Reshaping a minibinder against a hemerythrin domain

The binder covered a mostly helical surface of a bacterial hemerythrin domain-containing protein, where leucines, a valine, a proline and small alanines and glycines lay among charged side chains. The binder, a 66-residue miniprotein, met this surface with two helices.

Target sequence: MSLLREAPGFDDPVGLLAACHGRIEDQCAMLVRLPAHLQANGPDEAARRAGERALRYFETAGRHHHTDEDEDLFPLLLRRAGIAGESALARLIGELGVQHLELERLWLGLRPLLERIREGDVVAPDDLPVEAFAHVYRRHMSREDEQVLPYARRVLSEDERRVLGECMARRREAVPGGAPRSPRG

Starting binder: MTFEEIFELYKQFREAKKAYYKKLKEGDDEEGEEEAKAFMRVFLKFLKALLDYERDQAEKEKKKKQ

The two are predicted to dock like this:
């Protein structure tokens, strides 16, 4: 995994969001390999653990990540982009918000299949839409990593970063899972 | 249109998104379709307002250079 000099905390909320993208990529890589694994081995212990890990991650930390962006980060950046005349970035923020719903739709289609795999049930490998899920997520994260998070690092004030971090922390206090490390599970 | 009005459209878009998200989690495809249409309608209003704002700012800049 990444060898960041130190793991980001809520005092570095943009760093936290970037680190979440690394964890999402780890999940996507695992999921993309799952159909070939099922074809070769069936729903063995490794497949069941893969299903369990993805379910745990996307039902908690993955949703917190999108909520952090939708409720806290994107409104701040939209206002900044509007003041600066950065209409392309403002449009991108809107598009990324739409993509959060597309990703949820894809997840809800994938979730019941992973639940069956976790229980050791047979699921036809071709029924798993993991490539579409990973493709959409990777493009989504790439746009955020390349355009949105660097902009946030440049324009957010110390006070805005502190408030953002506080919102992110409060969200995790209200829902089990705590800090942006592995969920309790 | 002012940027504050565009920001209000963004807030409306965000609320419509939450309504659609709730329907997706409930699995109600027929009512989810109506929420999806409403949410996209607000998103398109937001995009149009941004494009109109950008055009108006560009025209102001051209007049300053003349």
């Amino acid at each position: 995994m990444s060898l960041l000099r130190e793991a980001p905390g809520f005092d570095d909320p943009v760093g936290l969001l970037a680190a979440c993208h690394g964890r999402i990529e780890d999940q996507c890589a695992m999921l993309v390999r799952l159909p070939a694994h099922l074809q070769a081995n069936g729903p063995d212990e490794a497949a069941r653990r893969a299903g369990e890990r993805a379910l745990r991650y996307f039902e908690t930390a993955g949703r917190h990540h999108h909520t952090d962006e939708d409720e806290d980060l994107f409104p701040l950046l939209l206002r900044r982009a509007g003041i600066a005349g950065e209409s392309a970035l403002a449009r991108l923020i809107g598009e990324l918000g739409v993509q959060h719903l597309e990703l949820e739709r894809l997840w809800l289609g994938l979730r019941p299949l992973l639940e069956r795999i976790r229980e050791g049930d047979v699921v036809a490998p071709d029924d798993l839409p993991v490539e579409a899920f990973a493709h959409v997520y990777r493009r989504h994260m790439s746009r955020e990593d390349e355009q949105v998070l660097p902009y946030a690092r440049r324009v957010l004030s110390e006070d805005e970063r502190r408030v953002l971090g506080e919102c992110m922390a409060r969200r995790r206090e209200a829902v089990p899972g705590g800090a942006p490390r592995s969920p309790r599970g | 249109m002012t940027f504050e009005e565009i920001f209000e459209l963004y807030k409306q878009f965000r609320e419509a998104k939450k309504a659609y998200y709730k329907k997706l989690k409930e699995g109600d495809d027929e009512e989810g379709e109506e929420e999806a249409k409403a949410f996209m309608r607000v998103f398109l209003k937001f995009l149009k307002a941004l494009l109109d704002y950008e055009r108006d700012q560009a025209e102001k800049e051209k007049k300053k250079k003349q």

All structures and binding effects described here were computed, and none should be taken as an experimental measurement.

The first step was K17A+F43H. On the binder's first helix, K17 formed a salt bridge with target D70, hydrogen-bonded to the G97 backbone and touched L101. On the second, F43 lay over target G94, E95 and V98. The predicted direction of binding was downward. A17 only grazed L101 and H43 kept just V98. Binder R14 picked up D70, but apparently could not make up for the combined losses.

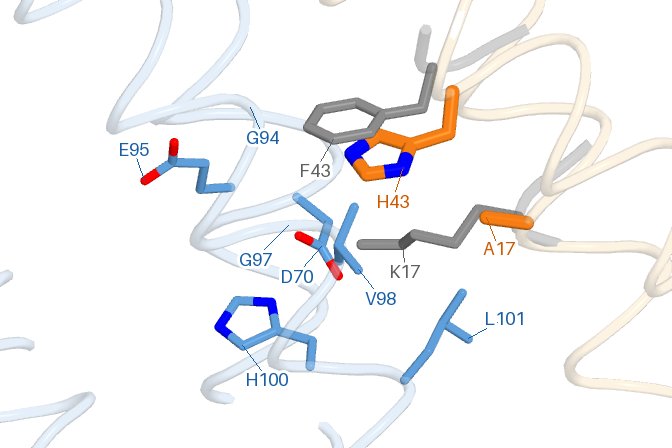
K17A+F43H near target D70, G94, G97, V98 and L101, with old side chains in gray, new ones in orange and target residues in blue. Throughout, dashed lines are the polar contacts of just the one model drawn; the description keeps to bonds found in a majority of the models.

Next, L24Q replaced a leucine that rested against target R105. Next to the starting design, the variant was predicted to bind worse. Q24 touched target L108 instead, and binder Y21 lost its hydrogen bond to target R63. A nonpolar side chain may better suit the hydrocarbon stem of R105.

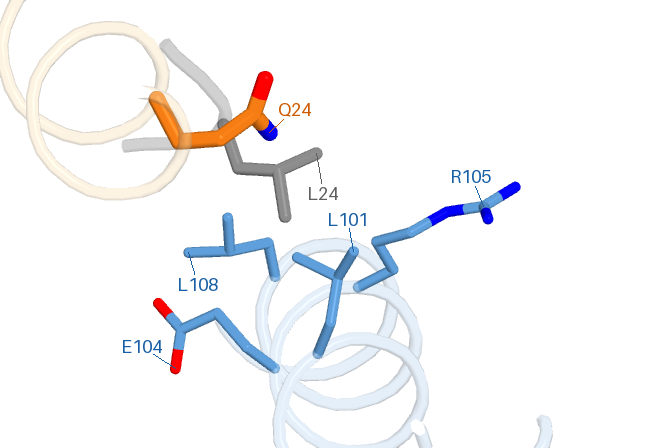
L24Q beside target R105 and L108.

In F3T+E54K, binder F3 had contacted target L78 and G82, while E54 had touched S87 and paired with R91. The pair appeared strongly unfavorable to predicted binding, and the complex could not be modelled reliably. Shrinking the ring and facing an arginine with a lysine were both plausible causes.

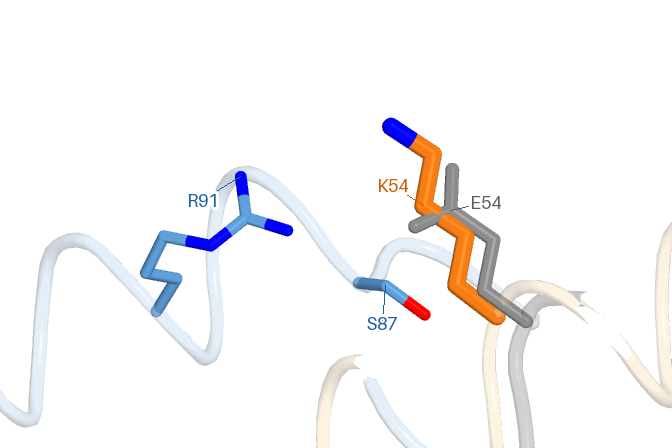
E54K near target S87 and R91.

R14A+F43L+L50Y+E54Q altered the binder's salt bridges to target E71 (from R14) and R91 (from E54), the F43 contact around V98, and L50, which sat against A90 and R91. Predicted binding fell steeply, with no dependable placement of the binder. Removing both charge pairs may have mattered, although no substitution could be singled out.

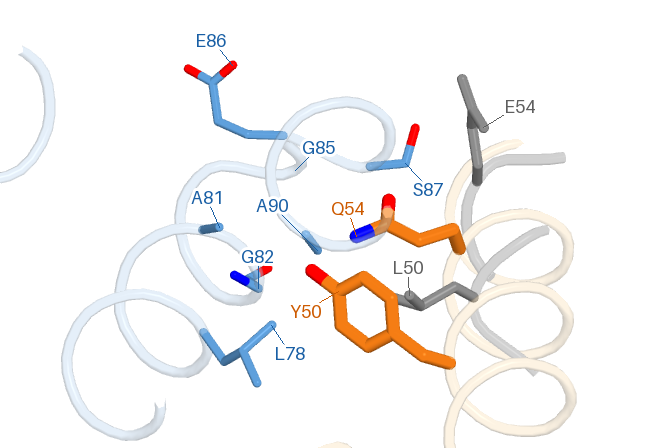
L50Y+E54Q near target L78, S87 and A90.

The following step was R14E+Y20F+K25M+L47R. Besides the pairing of R14 with target E71, Y20 touched L101, K25 stood near the like-charged R63, and L47 leaned on R91. The variant was expected to bind far worse than the start, and its position was uncertain. Repulsion could have contributed, since positions 14 and 47 now matched their former partners in charge.

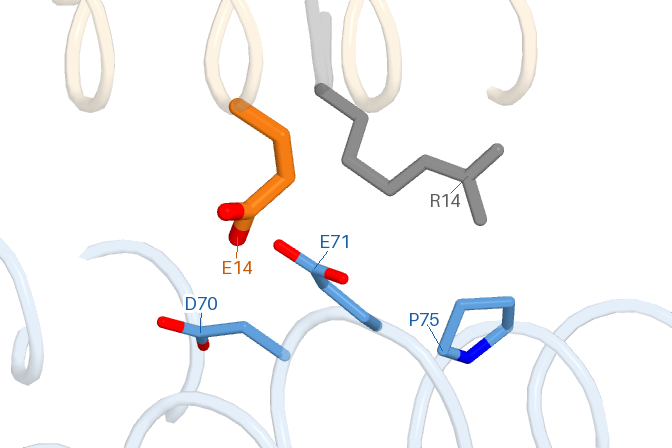
R14E near target D70 and E71.

F46I changed a second-helix ring that contacted target L78. It seemed to be very unfavorable in the prediction, leaving no trustworthy bound arrangement. The shorter, beta-branched isoleucine may have filled the space poorly or disturbed the binder's own core.

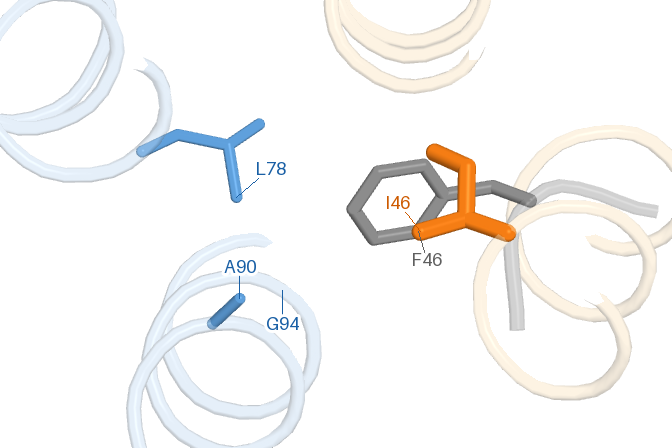
F46I near target L78, A90 and G94.

F13R replaced the ring covering target G97 and V98. Modelled binding went down. R13 gave up that patch and hydrogen-bonded to the backbone of target D70. Glycine leaves a helix surface open to a flat ring, and a polar bond elsewhere was probably a poor exchange.

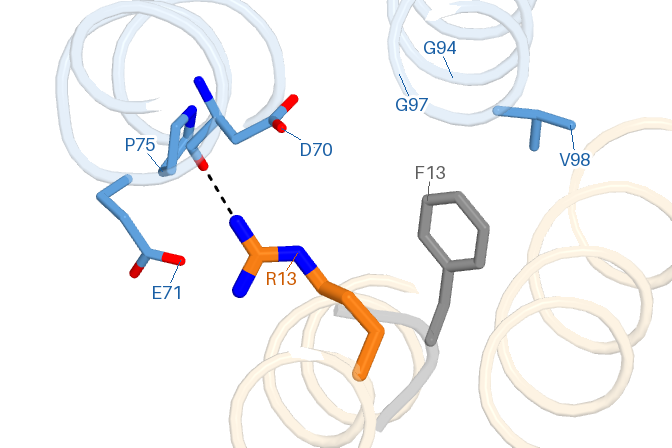
F13R with target D70, G97 and V98.

F3Q+F7Y+K17E+K18I involved binder F3 at target L78 and G82, F7 along P75, L78 and R79, and the lysines paired with D70 and E71. Compared with the start, predicted binding was far worse, and no convincing complex emerged. Stripping positive charge from opposite the target's acidic residues was one likely cost.

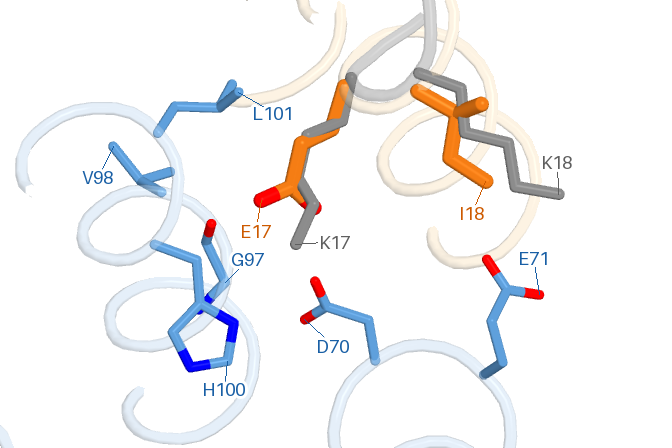
K17E+K18I, laid onto the earlier design's pose, near target D70 and E71.

F3M+K18S again changed the ring at target L78 and G82 and the lysine paired with E71. The combination looked strongly unfavorable to computed binding, and the binder found no well-defined position. Either the flexible methionine or the missing charge could have been responsible.

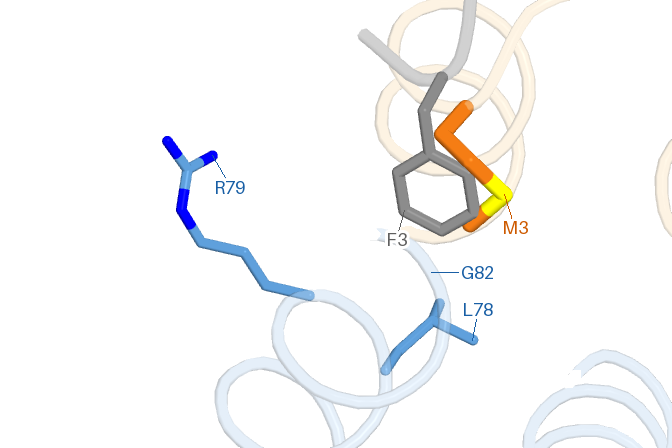
F3M beside target L78, R79 and G82.

F7V+Y10V exchanged two binder rings that shared target P75 and L78. Predicted binding dropped sharply, without a reliable structure to inspect. Valines were probably too short to cover this patch, and they are also less comfortable in helices.

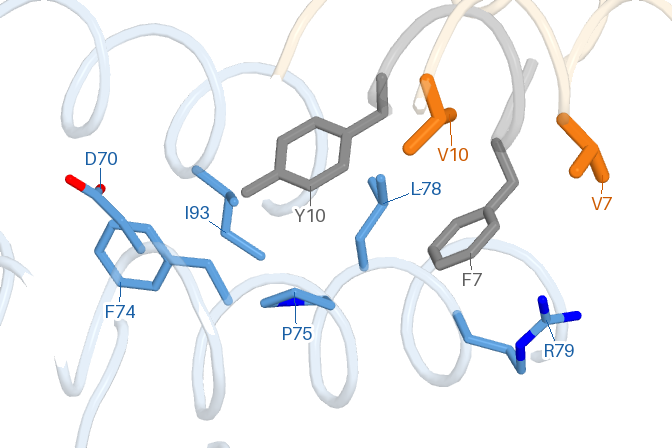
F7V+Y10V, laid onto the earlier design's pose, near target P75, L78 and R79.

F7Y+R14H modified the ring along target P75, L78 and R79 and the arginine paired with E71. This variant was modelled to bind worse than the start, which remained the best design so far. Y7 kept the same neighbors, while H14 touched D70 and hydrogen-bonded to E71. Losing the salt bridge was a plausible cause, but binder L24, F39 and L47 also lost contacts.

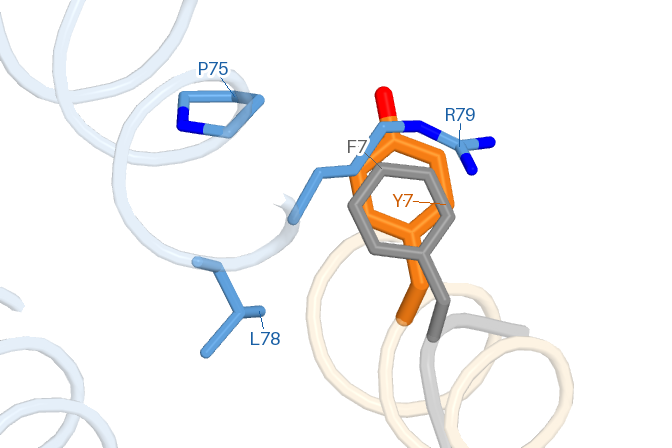
F7Y against target P75, L78 and R79.

F3W followed, alone, at the position touching target L78 and G82. It proved highly favorable to predicted binding and was carried forward. W3 kept those contacts, reached target A81, S87 and A90, and hydrogen-bonded to the L78 backbone. The broad indole probably filled space left open by these small residues, while supplying a donor that phenylalanine lacks. Binder F46 also shifted from target L78 to A90.

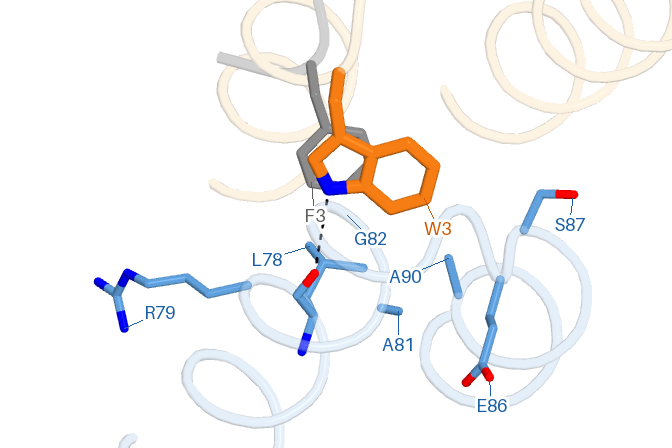
F3W among target L78, A81, G82, S87 and A90.

On this background came F13V+K18M+Y21W+Y53P. Binder F13 covered target G94, G97 and V98, K18 paired with E71, Y21 bonded to R63 and touched L101 and E104, and Y53 met S87. Predicted binding declined heavily, and the binder's placement became doubtful. Proline may have distorted the second helix, though the lost ring and charge were also suspects.

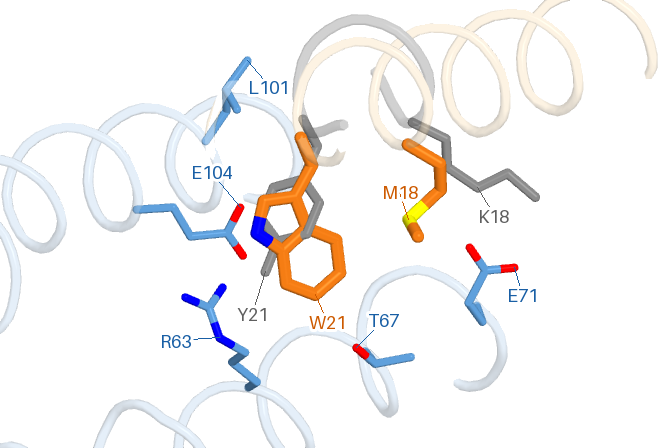
Y21W+K18M near target R63, E71, L101 and E104.

W3Y+E15V+K17A+F43H changed the tryptophan by target L78, a glutamate without a lasting target contact, the lysine bonded to D70, G97 and H100, and the ring over G94, E95 and V98. Beside the best design so far, the variant was predicted to bind far worse. Y3 retained the backbone hydrogen bond but no longer reached A81, S87 or A90, hinting that tryptophan's breadth mattered. V15 stayed clear of the target, and A17 and H43 again shed contacts, so the cost may have been shared.

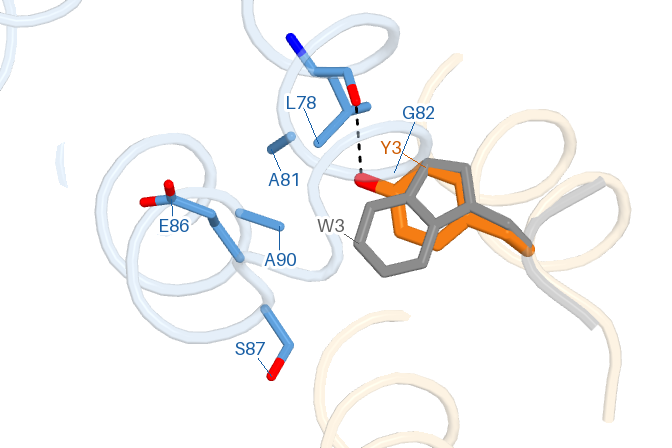
W3Y near target L78, A81, G82, S87 and A90.

In Y21L+F43Y, binder Y21 had bonded to target R63 and touched L101 and E104, and F43 had covered G94, E95 and V98. The pair seemed favorable to modelled binding, and both substitutions were kept. L21 held L101 and E104 without the R63 bond, Y43 stayed over G94 and V98, and binder Y10 gained a hydrogen bond to the target's D70 backbone. The R63 bond was apparently dispensable, but the contacts did not clearly explain the gain.

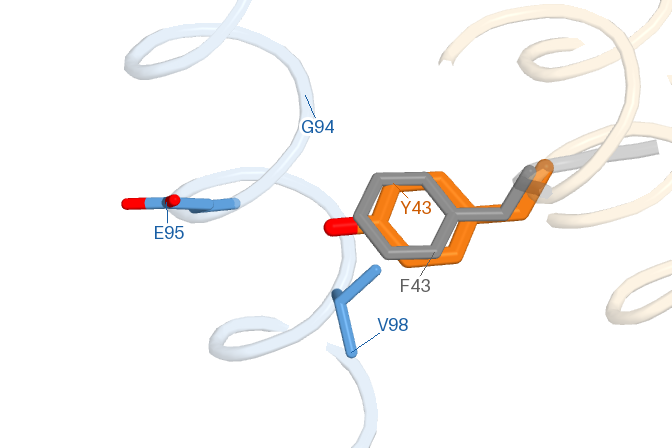
F43Y over target G94, E95 and V98.

Then came K25R+E30R+L51S+Y53W. Binder K25 lay against target R63 and Y53 against S87, while L51 and the loop residue E30 had no steady partner by this stage. Predicted binding moved upward, and all four were retained. R25 remained near R63 but added a salt bridge to target E104, and W53 extended to G85. R30 stayed off the target and S51 only brushed R91. The new charge pair and wider ring were the likeliest contributors, though neither was tested alone.

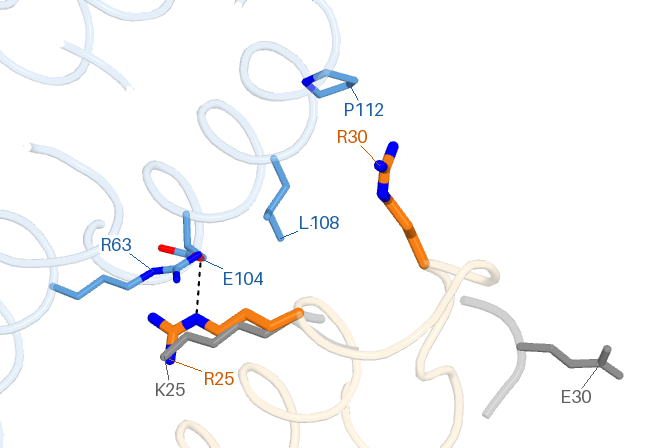
K25R+E30R near target R63 and E104.

R30P+L50A altered that loop residue and the binder leucine against target A90 and R91. Relative to the best design so far, the variant was expected to bind far worse. A50 scarcely reached either partner, binder W3 lost S87 and A90, and a salt bridge from binder E4 to target R79 disappeared. L50 may have supported the packing around W3, although proline could also have strained the loop.

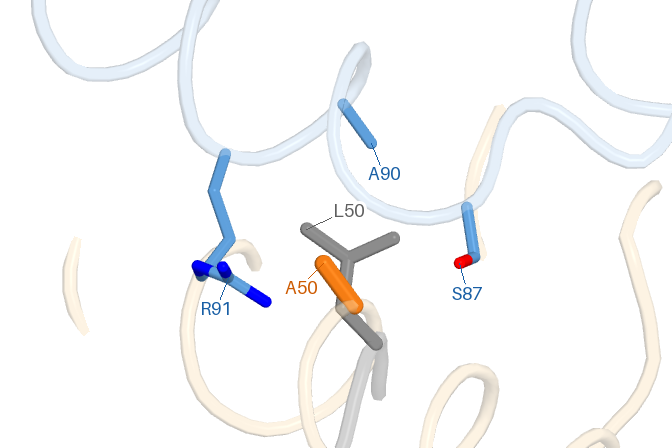
L50A near target S87, A90 and R91.

The best design overall therefore carried F3W+Y21L+K25R+E30R+F43Y+L51S+Y53W. It was predicted to bind far better than the start, with a confidently modelled interface.

Final binder: MTWEEIFELYKQFREAKKAYLKKLREGDDREGEEEAKAFMRVYLKFLKALSDWERDQAEKEKKKKQ

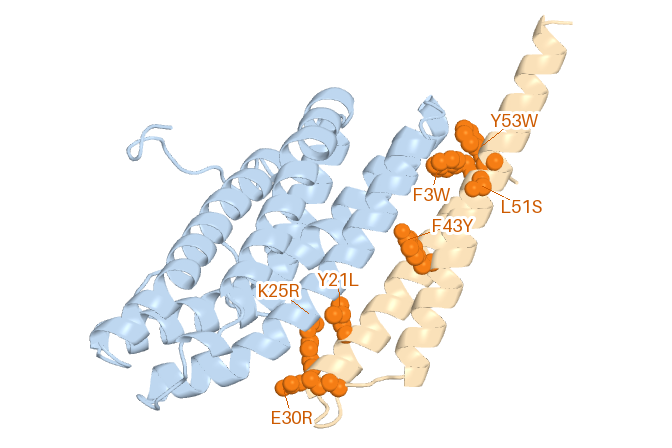
The final complex, with the target in pale blue, the binder in pale orange and side chains that differ from the start as orange spheres.

For this target, the predictions favored broad rings over small residues. The clearest case was tryptophan at binder position 3, spanning target L78 to A90. They also favored aromatics at 7 and 10 over P75 and L78, at 13 and 43 over G94 and V98, and at 46 and 53 near A90 and S87. Leucine suited 21, 24 and 50, against target L101, R105 and A90 respectively. The preferred charges were positive at 14, 17 and 18 opposite target D70 and E71, arginine at 25 for E104, and glutamate at 54 for R91, although these preferences rested on combined substitutions. The predictions argued against shrinking the interface rings or L50, making 13 or 24 polar, removing or reversing the paired charges, and, more tentatively, introducing proline.